User: The target is an RNA-binding protein from Peptococcus.

Target sequence: MTVLTKKQIKGLRKMAQTTKGTVQVGKSGVTDGTLINLNEALLAHELVKVTVLKNSTDAIGDIAEALADASEAVLVQVIGRQIVLYKQNPDKPFIELADL

Starting antibody Fv, numbered sequentially along VH and along VL: VH: EVQLVESGGGLVQPGGSLRLSCAASGFTFDYRSMNWVRQAPGKGLEWVSYINWDGNEIYYADSVKGRFTISRDNAKNSLYLQMNSLRAEDTAVYYCARIRYPPGYFPVAHLFGYWGQGTLVTVSS VL: DIVMTQSPLSLPVTPGEPASISCRSSQSLLSSDGNNYLDWYLQKPGQSPQLLIYLASNRASGVPDRFSGSGSGTDFTLKISRVEAEDVGVYYCMQSLEPYTFGQGTRLEIK

Predicted structure:
Amino acid sequence: MTVLTKKQIKGLRKMAQTTKGTVQVGKSGVTDGTLINLNEALLAHELVKVTVLKNSTDAIGDIAEALADASEAVLVQVIGRQIVLYKQNPDKPFIELADL
Amino acid sequence: EVQLVESGGGLVQPGGSLRLSCAASGFTFDYRSMNWVRQAPGKGLEWVSYINWDGNEIYYADSVKGRFTISRDNAKNSLYLQMNSLRAEDTAVYYCARIRYPPGYFPVAHLFGYWGQGTLVTVSS
Amino acid sequence: DIVMTQSPLSLPVTPGEPASISCRSSQSLLSSDGNNYLDWYLQKPGQSPQLLIYLASNRASGVPDRFSGSGSGTDFTLKISRVEAEDVGVYYCMQSLEPYTFGQGTRLEIK
């Protein structure tokens, strides 16, 4: 699991402002399908925004913590119904942490 | 990996005050809810308080409500418990604890998967 | 508050034999989602508590399969099919349906 400095997290939050949501959590909550989609997105993009749809009955904070634990990703930000996660691609990292 | 280290315990007289701290490391503290759980000597566990990640959702056990205040400083990766008007029955080892969500779990449950080593508070005349 | 009651409070066991611990709640822990919000923790001597079983019957990662949980509603059971020396400690049930409440604990000892 990657441990980020406070500065690196703030840099990732800035990048997340222009990140489009590519993973959704709906009525069924955090499912195996959700985690497969999230892990694929984290490998492809490293910084991923998850949208919790209005039909979800679970608390946003609980979903955010569950996604971070299950994907072994860093929970970067929660704003409204948007959850931002980061996981460095172990083979081909994209985001230069030193530049954050 | 995940480490939680409590401090600030000690001996205090009834009616006194004490502030406990919990230093967190090995994870991004900013977006993790935190809890205090206590255990009186030779007795069972009792949940004490909960605080969500930004401090805007806080809960207390009835036994401590109005006397204890949970808080956090995300810049310092620290959780606090301010204990006022202490009573003999508050004598306990105090643990900070973090929830862990197991993979593939549906719906989401609050499981105390990470615990500190505890700090002893003794309230005695 | 939901009251959690465990029995027995003390459980001496011969190594290799089974053990069973009961937990009863003052209200049903069965939620509308079909899950029972009942968890089991073990506190070994001198250690902090560790999670064993969640949602009545699911083993936490690394927990041996000799541990099993069962029950629904208000009555729950933790079973150890064959007690080992390392299983010594205090076992707690906890409800997680409404702010957390622990049972008073069951001390398992080797006799």

All structures and all gains or losses in binding are computed predictions that no measurement has confirmed.

In the first round, is the VH P107V variant predicted to bind the target less well than the starting design?

Model: No, it is predicted to bind better and becomes the parent sequence. In CDR-H3, proline only grazes target D58, and valine only grazes target A66. Nearby, however, VH G104 gains a backbone-to-backbone hydrogen bond with target A70, VH F106 meets target L67, and VH P103 meets target E72, though VH Y101 loses its hydrogen bond to target D62. Removing the rigid proline may let the loop settle against the target helix.

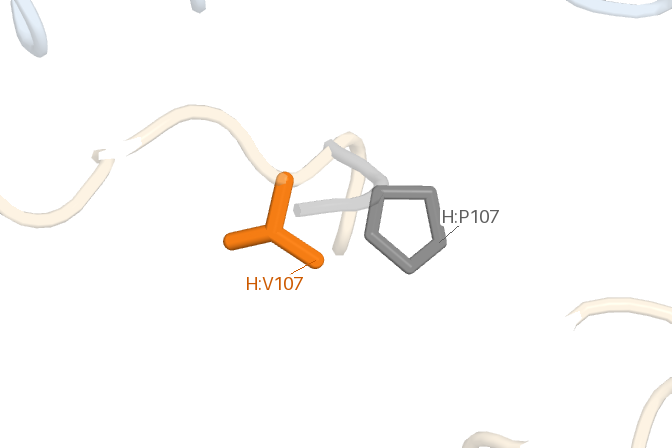
VH P107V, with the old binder laid onto the new pose, the old side chain gray and the new orange; target residues, blue in close-ups, are too distant to appear here. Only one of the repeated predictions is pictured each time, with dashes for its possible hydrogen bonds; the discussion ignores those that don't recur across predictions.

User: Is the interaction likely to be reinforced by VH Y105G?

Model: No, it is likely undermined. This CDR-H3 tyrosine only brushes target L35 and A70, yet with glycine, VH G104 loses its bond to target A70 and VH F106 leaves target V30. A more flexible loop may hold these neighbours less well.

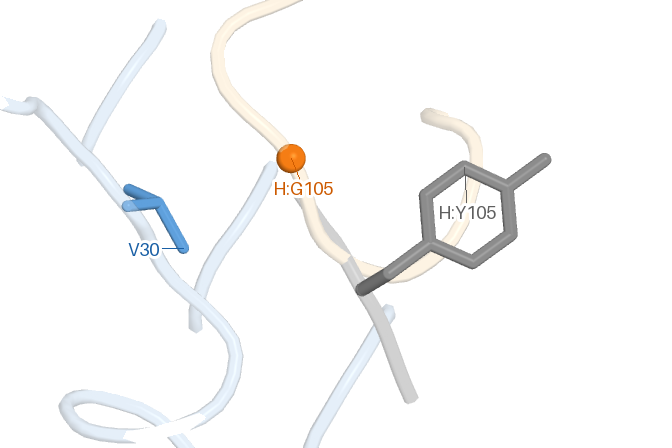
VH Y105G near target V30, with the old binder laid onto the new pose.

User: Should VH Y31V+S33T bind less or more avidly than the parent sequence?

Model: More avidly, by prediction, and both CDR-H1 replacements carry forward. Valine keeps the tyrosine's contacts with target L75 and Q77 but gives up R13, V76 and V78. Threonine keeps the backbone hydrogen bond to target E65 without serine's additional bond. VH R32 gains a salt bridge to target E65, while VH D30 loses one to target K6. This round alone cannot divide the credit.

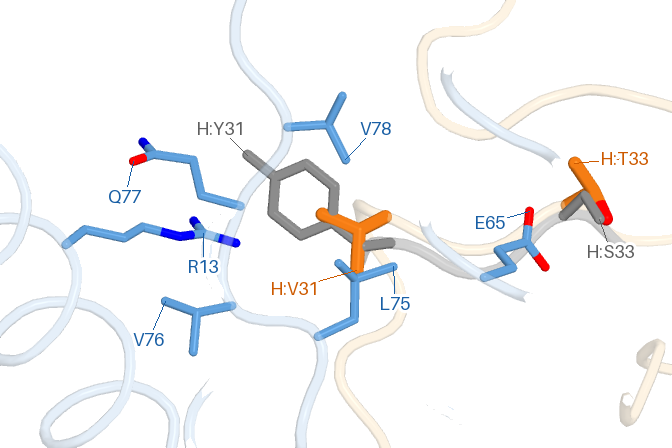
VH Y31V+S33T with target R13, E65 and L75 to V78.

User: Could VH Y101F weaken the interaction?

Model: Unlikely; it is expected to strengthen it and joins the parent sequence. Either ring in this CDR-H3 position lies against target E65, A66 and D69, with a backbone hydrogen bond to D69. The contacts do not explain the gain, though shedding a hydroxyl that no longer bonds to target D62 may make burial easier.

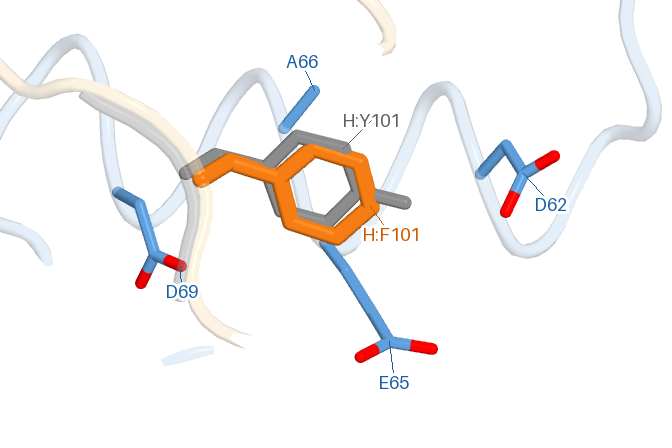
VH Y101F with target D62, E65, A66 and D69.

User: Is VH H110K predicted to bind less well than the parent sequence?

Model: Yes, the prediction is weaker binding. The CDR-H3 histidine's hydrogen bond to target D62 becomes a salt bridge. The charges match, but that may not repay the cost of ordering and desolvating a long, flexible lysine.

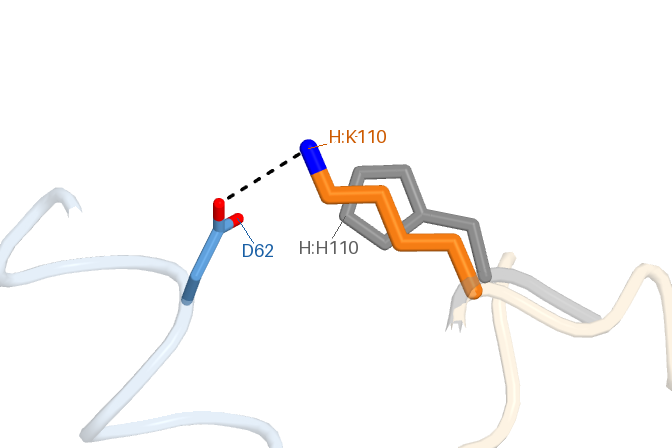
VH H110K with target D62.

User: Is the interaction likely to be reinforced by VH F101Y+F106I?

Model: No, it is likely undermined severely. VH Y101 keeps the same contacts but reverses an earlier gain. At CDR-H3 position 106, phenylalanine covers target V30, I63, A66 and L67, whereas isoleucine trades I63 and A66 for L35 and A70. It may fit this hydrophobic patch less well, though its share of the loss is uncertain.

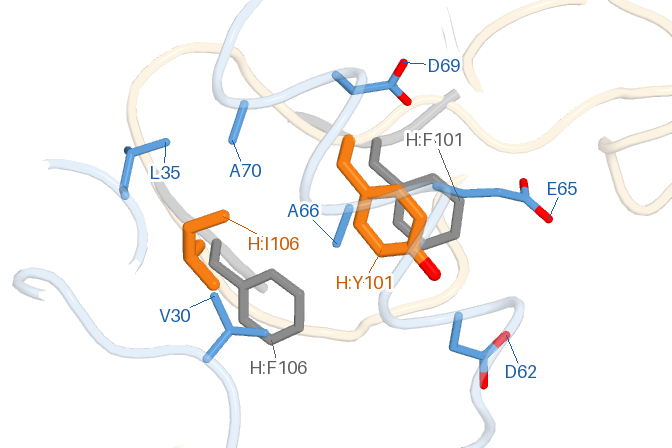
VH F101Y+F106I with target V30, L35, D62, E65, A66, D69 and A70.

User: On the current parent sequence, should VH Y105G bind less or more avidly?

Model: Far less avidly, according to the prediction. Glycine makes only glancing contacts, as tyrosine does, but VH G104 again loses its bond to target A70, and VH F106 leaves both V30 and I63 of the target. This suggests that the tyrosine supports the loop's shape.

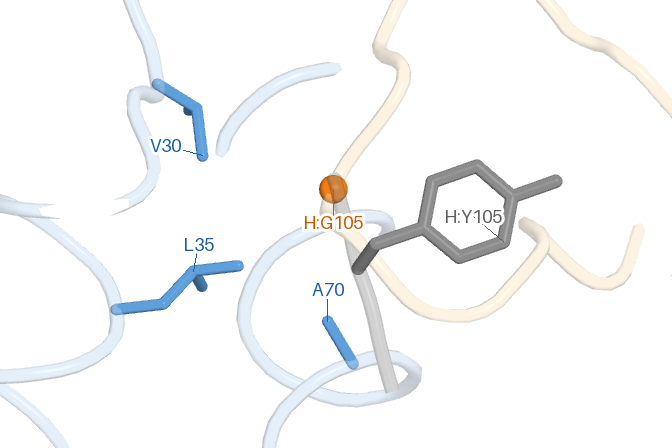
VH Y105G with target V30, L35 and A70.

User: Could VH F106V+V108H weaken the interaction?

Model: Yes, it is predicted to weaken it. In CDR-H3, VH H108 hydrogen-bonds to target D58, replacing valine's packing against D58 and D62. VH V106 finds no lasting contact, and the VH G104 bond to target A70 disappears. The new polar contact probably cannot offset leaving the hydrophobic patch.

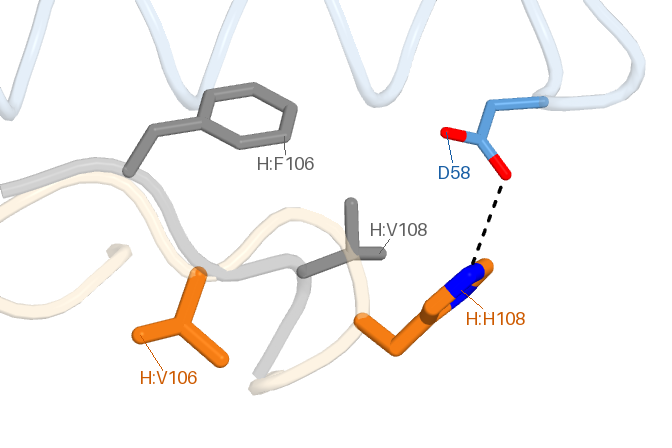
VH F106V+V108H near target D58, with the old binder laid onto the new pose.

User: Is VH G104M+F106L predicted to bind less well than the parent sequence?

Model: Yes, its computed binding is much weaker. Neither new residue stays in contact, so the backbone bond to target A70 and the ring's hydrophobic packing both go. Glycine may allow a backbone shape that methionine resists, but the two effects cannot be separated.

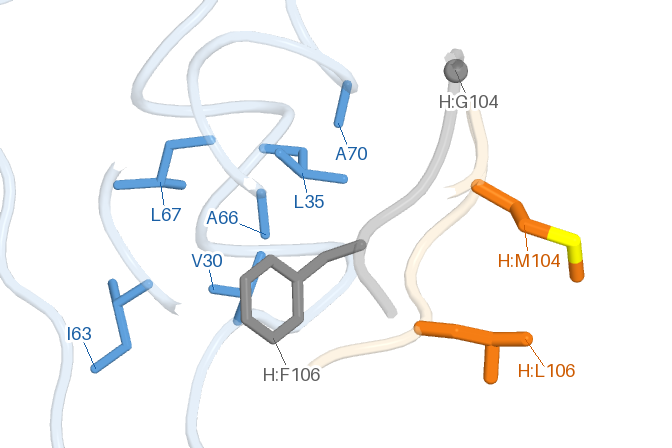
VH G104M+F106L with target V30, L35, I63, A66, L67 and A70.

User: Is the interaction likely to be reinforced by VH T28S+W53F?

Model: No, it is expected to be greatly undermined. In CDR-H1, serine exchanges threonine's packing against target I9 for a hydrogen bond to the target L75 backbone. In CDR-H2, phenylalanine touches target G61 and V78 just as tryptophan does. Both side chains shrink, so lost nonpolar surface at either site could be responsible.

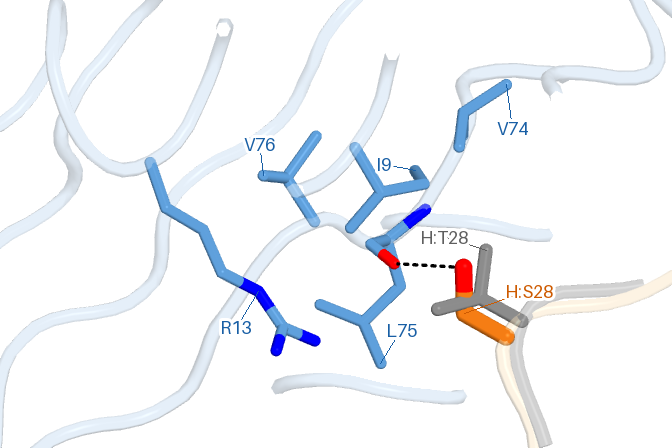
VH T28S with target I9, R13 and V74 to V76.

User: Should VH T28V+G55S bind less or more avidly than the parent sequence?

Model: More avidly in the prediction, so both replacements are kept. VH V28 still rests on target I9, with a methyl in place of threonine's hydroxyl, which plausibly suits that nonpolar partner. CDR-H2 position 55 has no stable target contact before or after, though an indirect contribution remains possible.

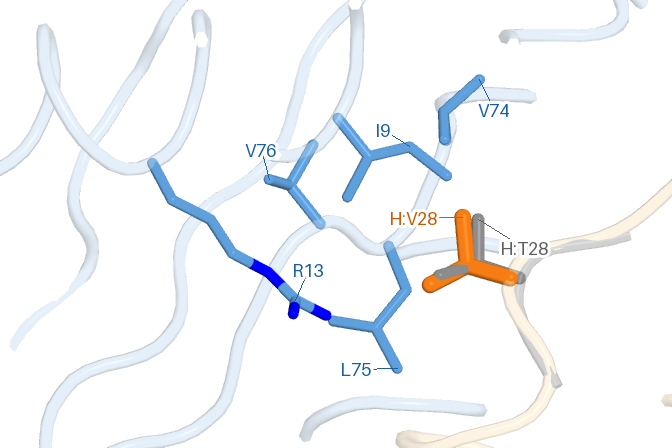
VH T28V with target I9, R13 and V74 to V76.

User: Could VH D30P+Y105H weaken the interaction?

Model: Yes, it is predicted to weaken it sharply. Proline removes the CDR-H1 salt bridge to target R13 and may strain the loop. Histidine, like tyrosine, only skims target L35 and A70. The lost bridge is the visible change, but either replacement could contribute.

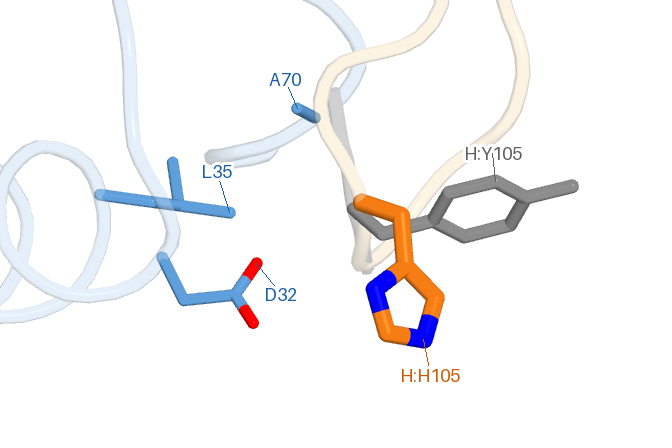
VH Y105H with target D32, L35 and A70.

User: Is VH G104S+F106N predicted to bind less well than the parent sequence?

Model: Yes, modelled binding falls steeply. Serine loses the backbone bond to target A70 and merely grazes D32, while asparagine hardly reaches target V30. A small polar amide is probably a poor substitute for a ring on this hydrophobic surface, although the glycine's loss may matter too.

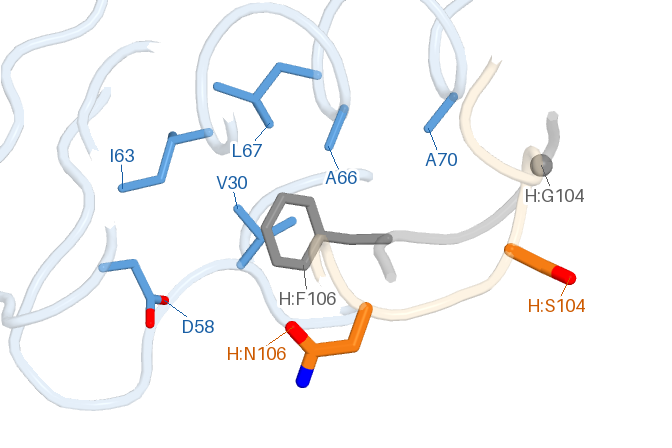
VH G104S+F106N with target V30, D58, I63, A66, L67 and A70.

User: Is the interaction likely to be reinforced by VH V31Y?

Model: No, it is likely undermined. Tyrosine adds target V76 and V78 to valine's contacts with L75 and Q77, and VH framework N77 gains a hydrogen bond to target K6, so the contacts do not explain the loss. This reversal does isolate VH position 31, where compact valine may fit the target strand more comfortably.

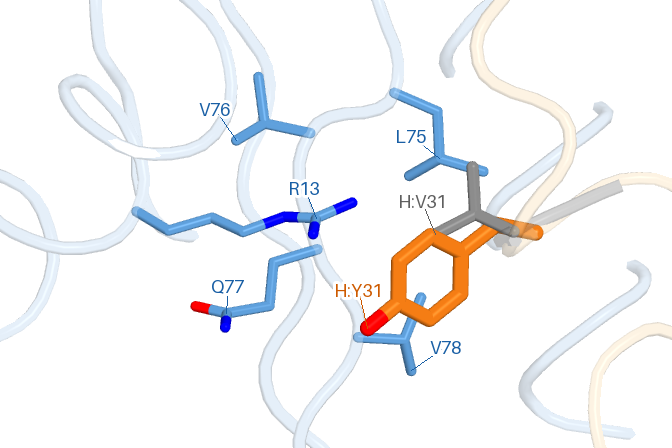
VH V31Y with target R13 and L75 to V78.

User: With VH V28 and S55 now present, should VH Y105G bind less or more avidly than the parent sequence?

Model: Far less avidly, the prediction says again. VH G104 loses its bond to target A70, and VH F106 slips off target V30 and I63. A new salt bridge from VH R98 to target D69 does not rescue it.

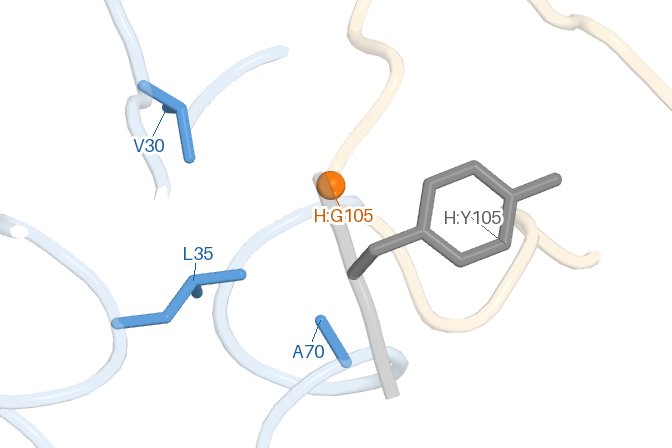
VH Y105G with target V30, L35 and A70.

User: Could VH D30E+G104R weaken the interaction?

Model: Yes, it is expected to weaken it greatly. In the parent sequence, these positions supply the salt bridge to target R13 and the backbone bond to target A70. The variant cannot be placed reliably on the target, so the fate of those contacts is unknown.

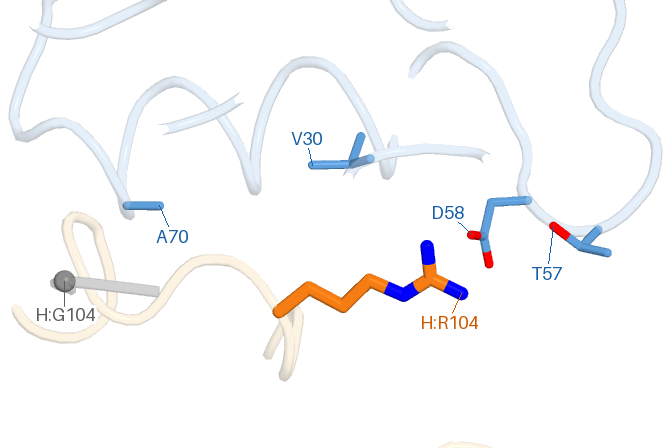
VH G104R near target V30, T57, D58 and A70, with the variant laid onto the earlier design's pose.

User: Is VH F101V+F106I predicted to bind less well than the parent sequence?

Model: Yes, predicted binding is far poorer. VH V101 keeps target A66 and D69 but loses E65, and the VH R32 salt bridge to target E65 also goes. VH I106 spreads onto target T31, D32, L35 and A70 but misses I63. Broader contact apparently cannot replace the fit of the aromatic rings.

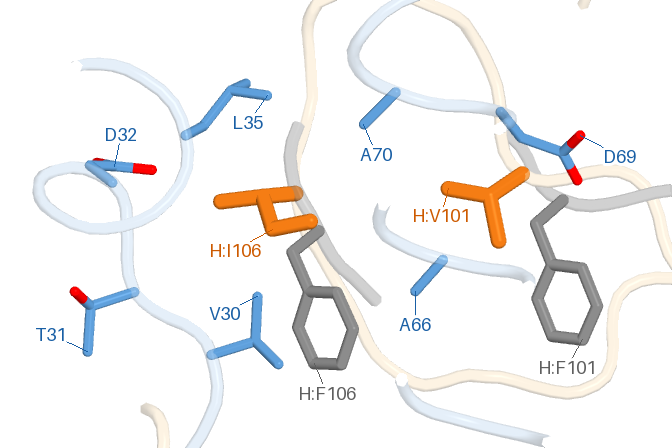
VH F101V+F106I with target V30, T31, D32, L35, A66, D69 and A70.

User: Is the interaction likely to be reinforced by VH V28L?

Model: No, it is likely undermined. Leucine keeps target I9 and also reaches V76, but VH V31 loses contact with target Q77. The longer side chain may nudge CDR-H1 out of position.

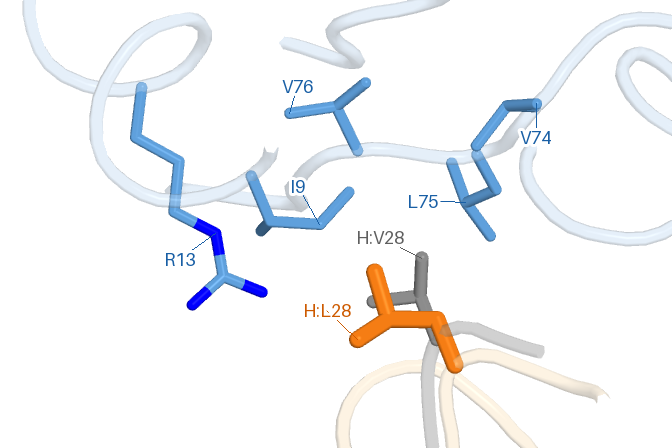
VH V28L with target I9, R13 and V74 to V76.

User: Which design is best overall, and what does this target want from a binder?

Model: The best carries VH T28V+Y31V+S33T+G55S+Y101F+P107V, with VL unchanged. It is predicted to bind far better than the starting design, and its interface is modelled with confidence.

Its sequence: VH: EVQLVESGGGLVQPGGSLRLSCAASGFVFDVRTMNWVRQAPGKGLEWVSYINWDSNEIYYADSVKGRFTISRDNAKNSLYLQMNSLRAEDTAVYYCARIRFPPGYFVVAHLFGYWGQGTLVTVSS VL: DIVMTQSPLSLPVTPGEPASISCRSSQSLLSSDGNNYLDWYLQKPGQSPQLLIYLASNRASGVPDRFSGSGSGTDFTLKISRVEAEDVGVYYCMQSLEPYTFGQGTRLEIK

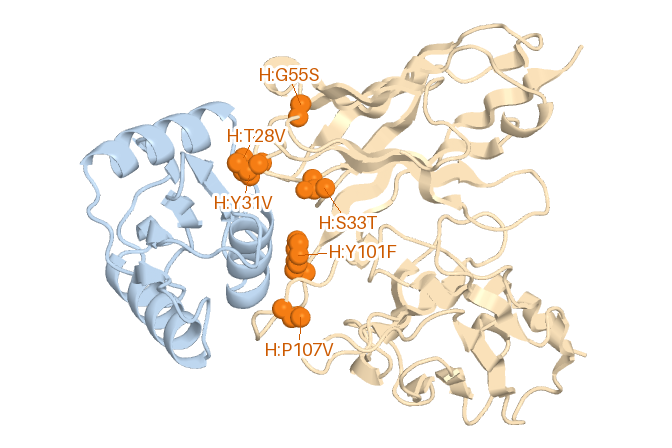
The whole final complex, with the target pale blue, the binder pale orange and the side chains that differ from the start as orange spheres.

The predictions favor a CDR-H3 that lays phenylalanines against the target helix: VH F101 on target E65, A66 and D69, and VH F106 on the patch formed by target V30, I63, A66 and L67. They also favor VH G104, which bonds to the target A70 backbone, with VH Y105 and V107 apparently supporting the loop's shape.

Elsewhere they prefer compact nonpolar side chains, with VH V28 on target I9 and VH V31 on target L75 and Q77, while VH W53 stays on target V78. Polar contacts complete the site: VH D30 pairs with target R13, VH R32 with target E65 and D69, VH T33 with target E65, and VH H110 with target D62.

In VH, the predictions disfavor glycine at 105, proline at 107, lysine at 110, leucine at 28 and tyrosine at 31 or 101. Every variant that alters VH D30, W53, G104 or F106 also fares worse, although those changes come only in pairs. An added contact is no assurance of better predicted binding, especially when it costs the aromatic packing or the backbone bond along the target helix.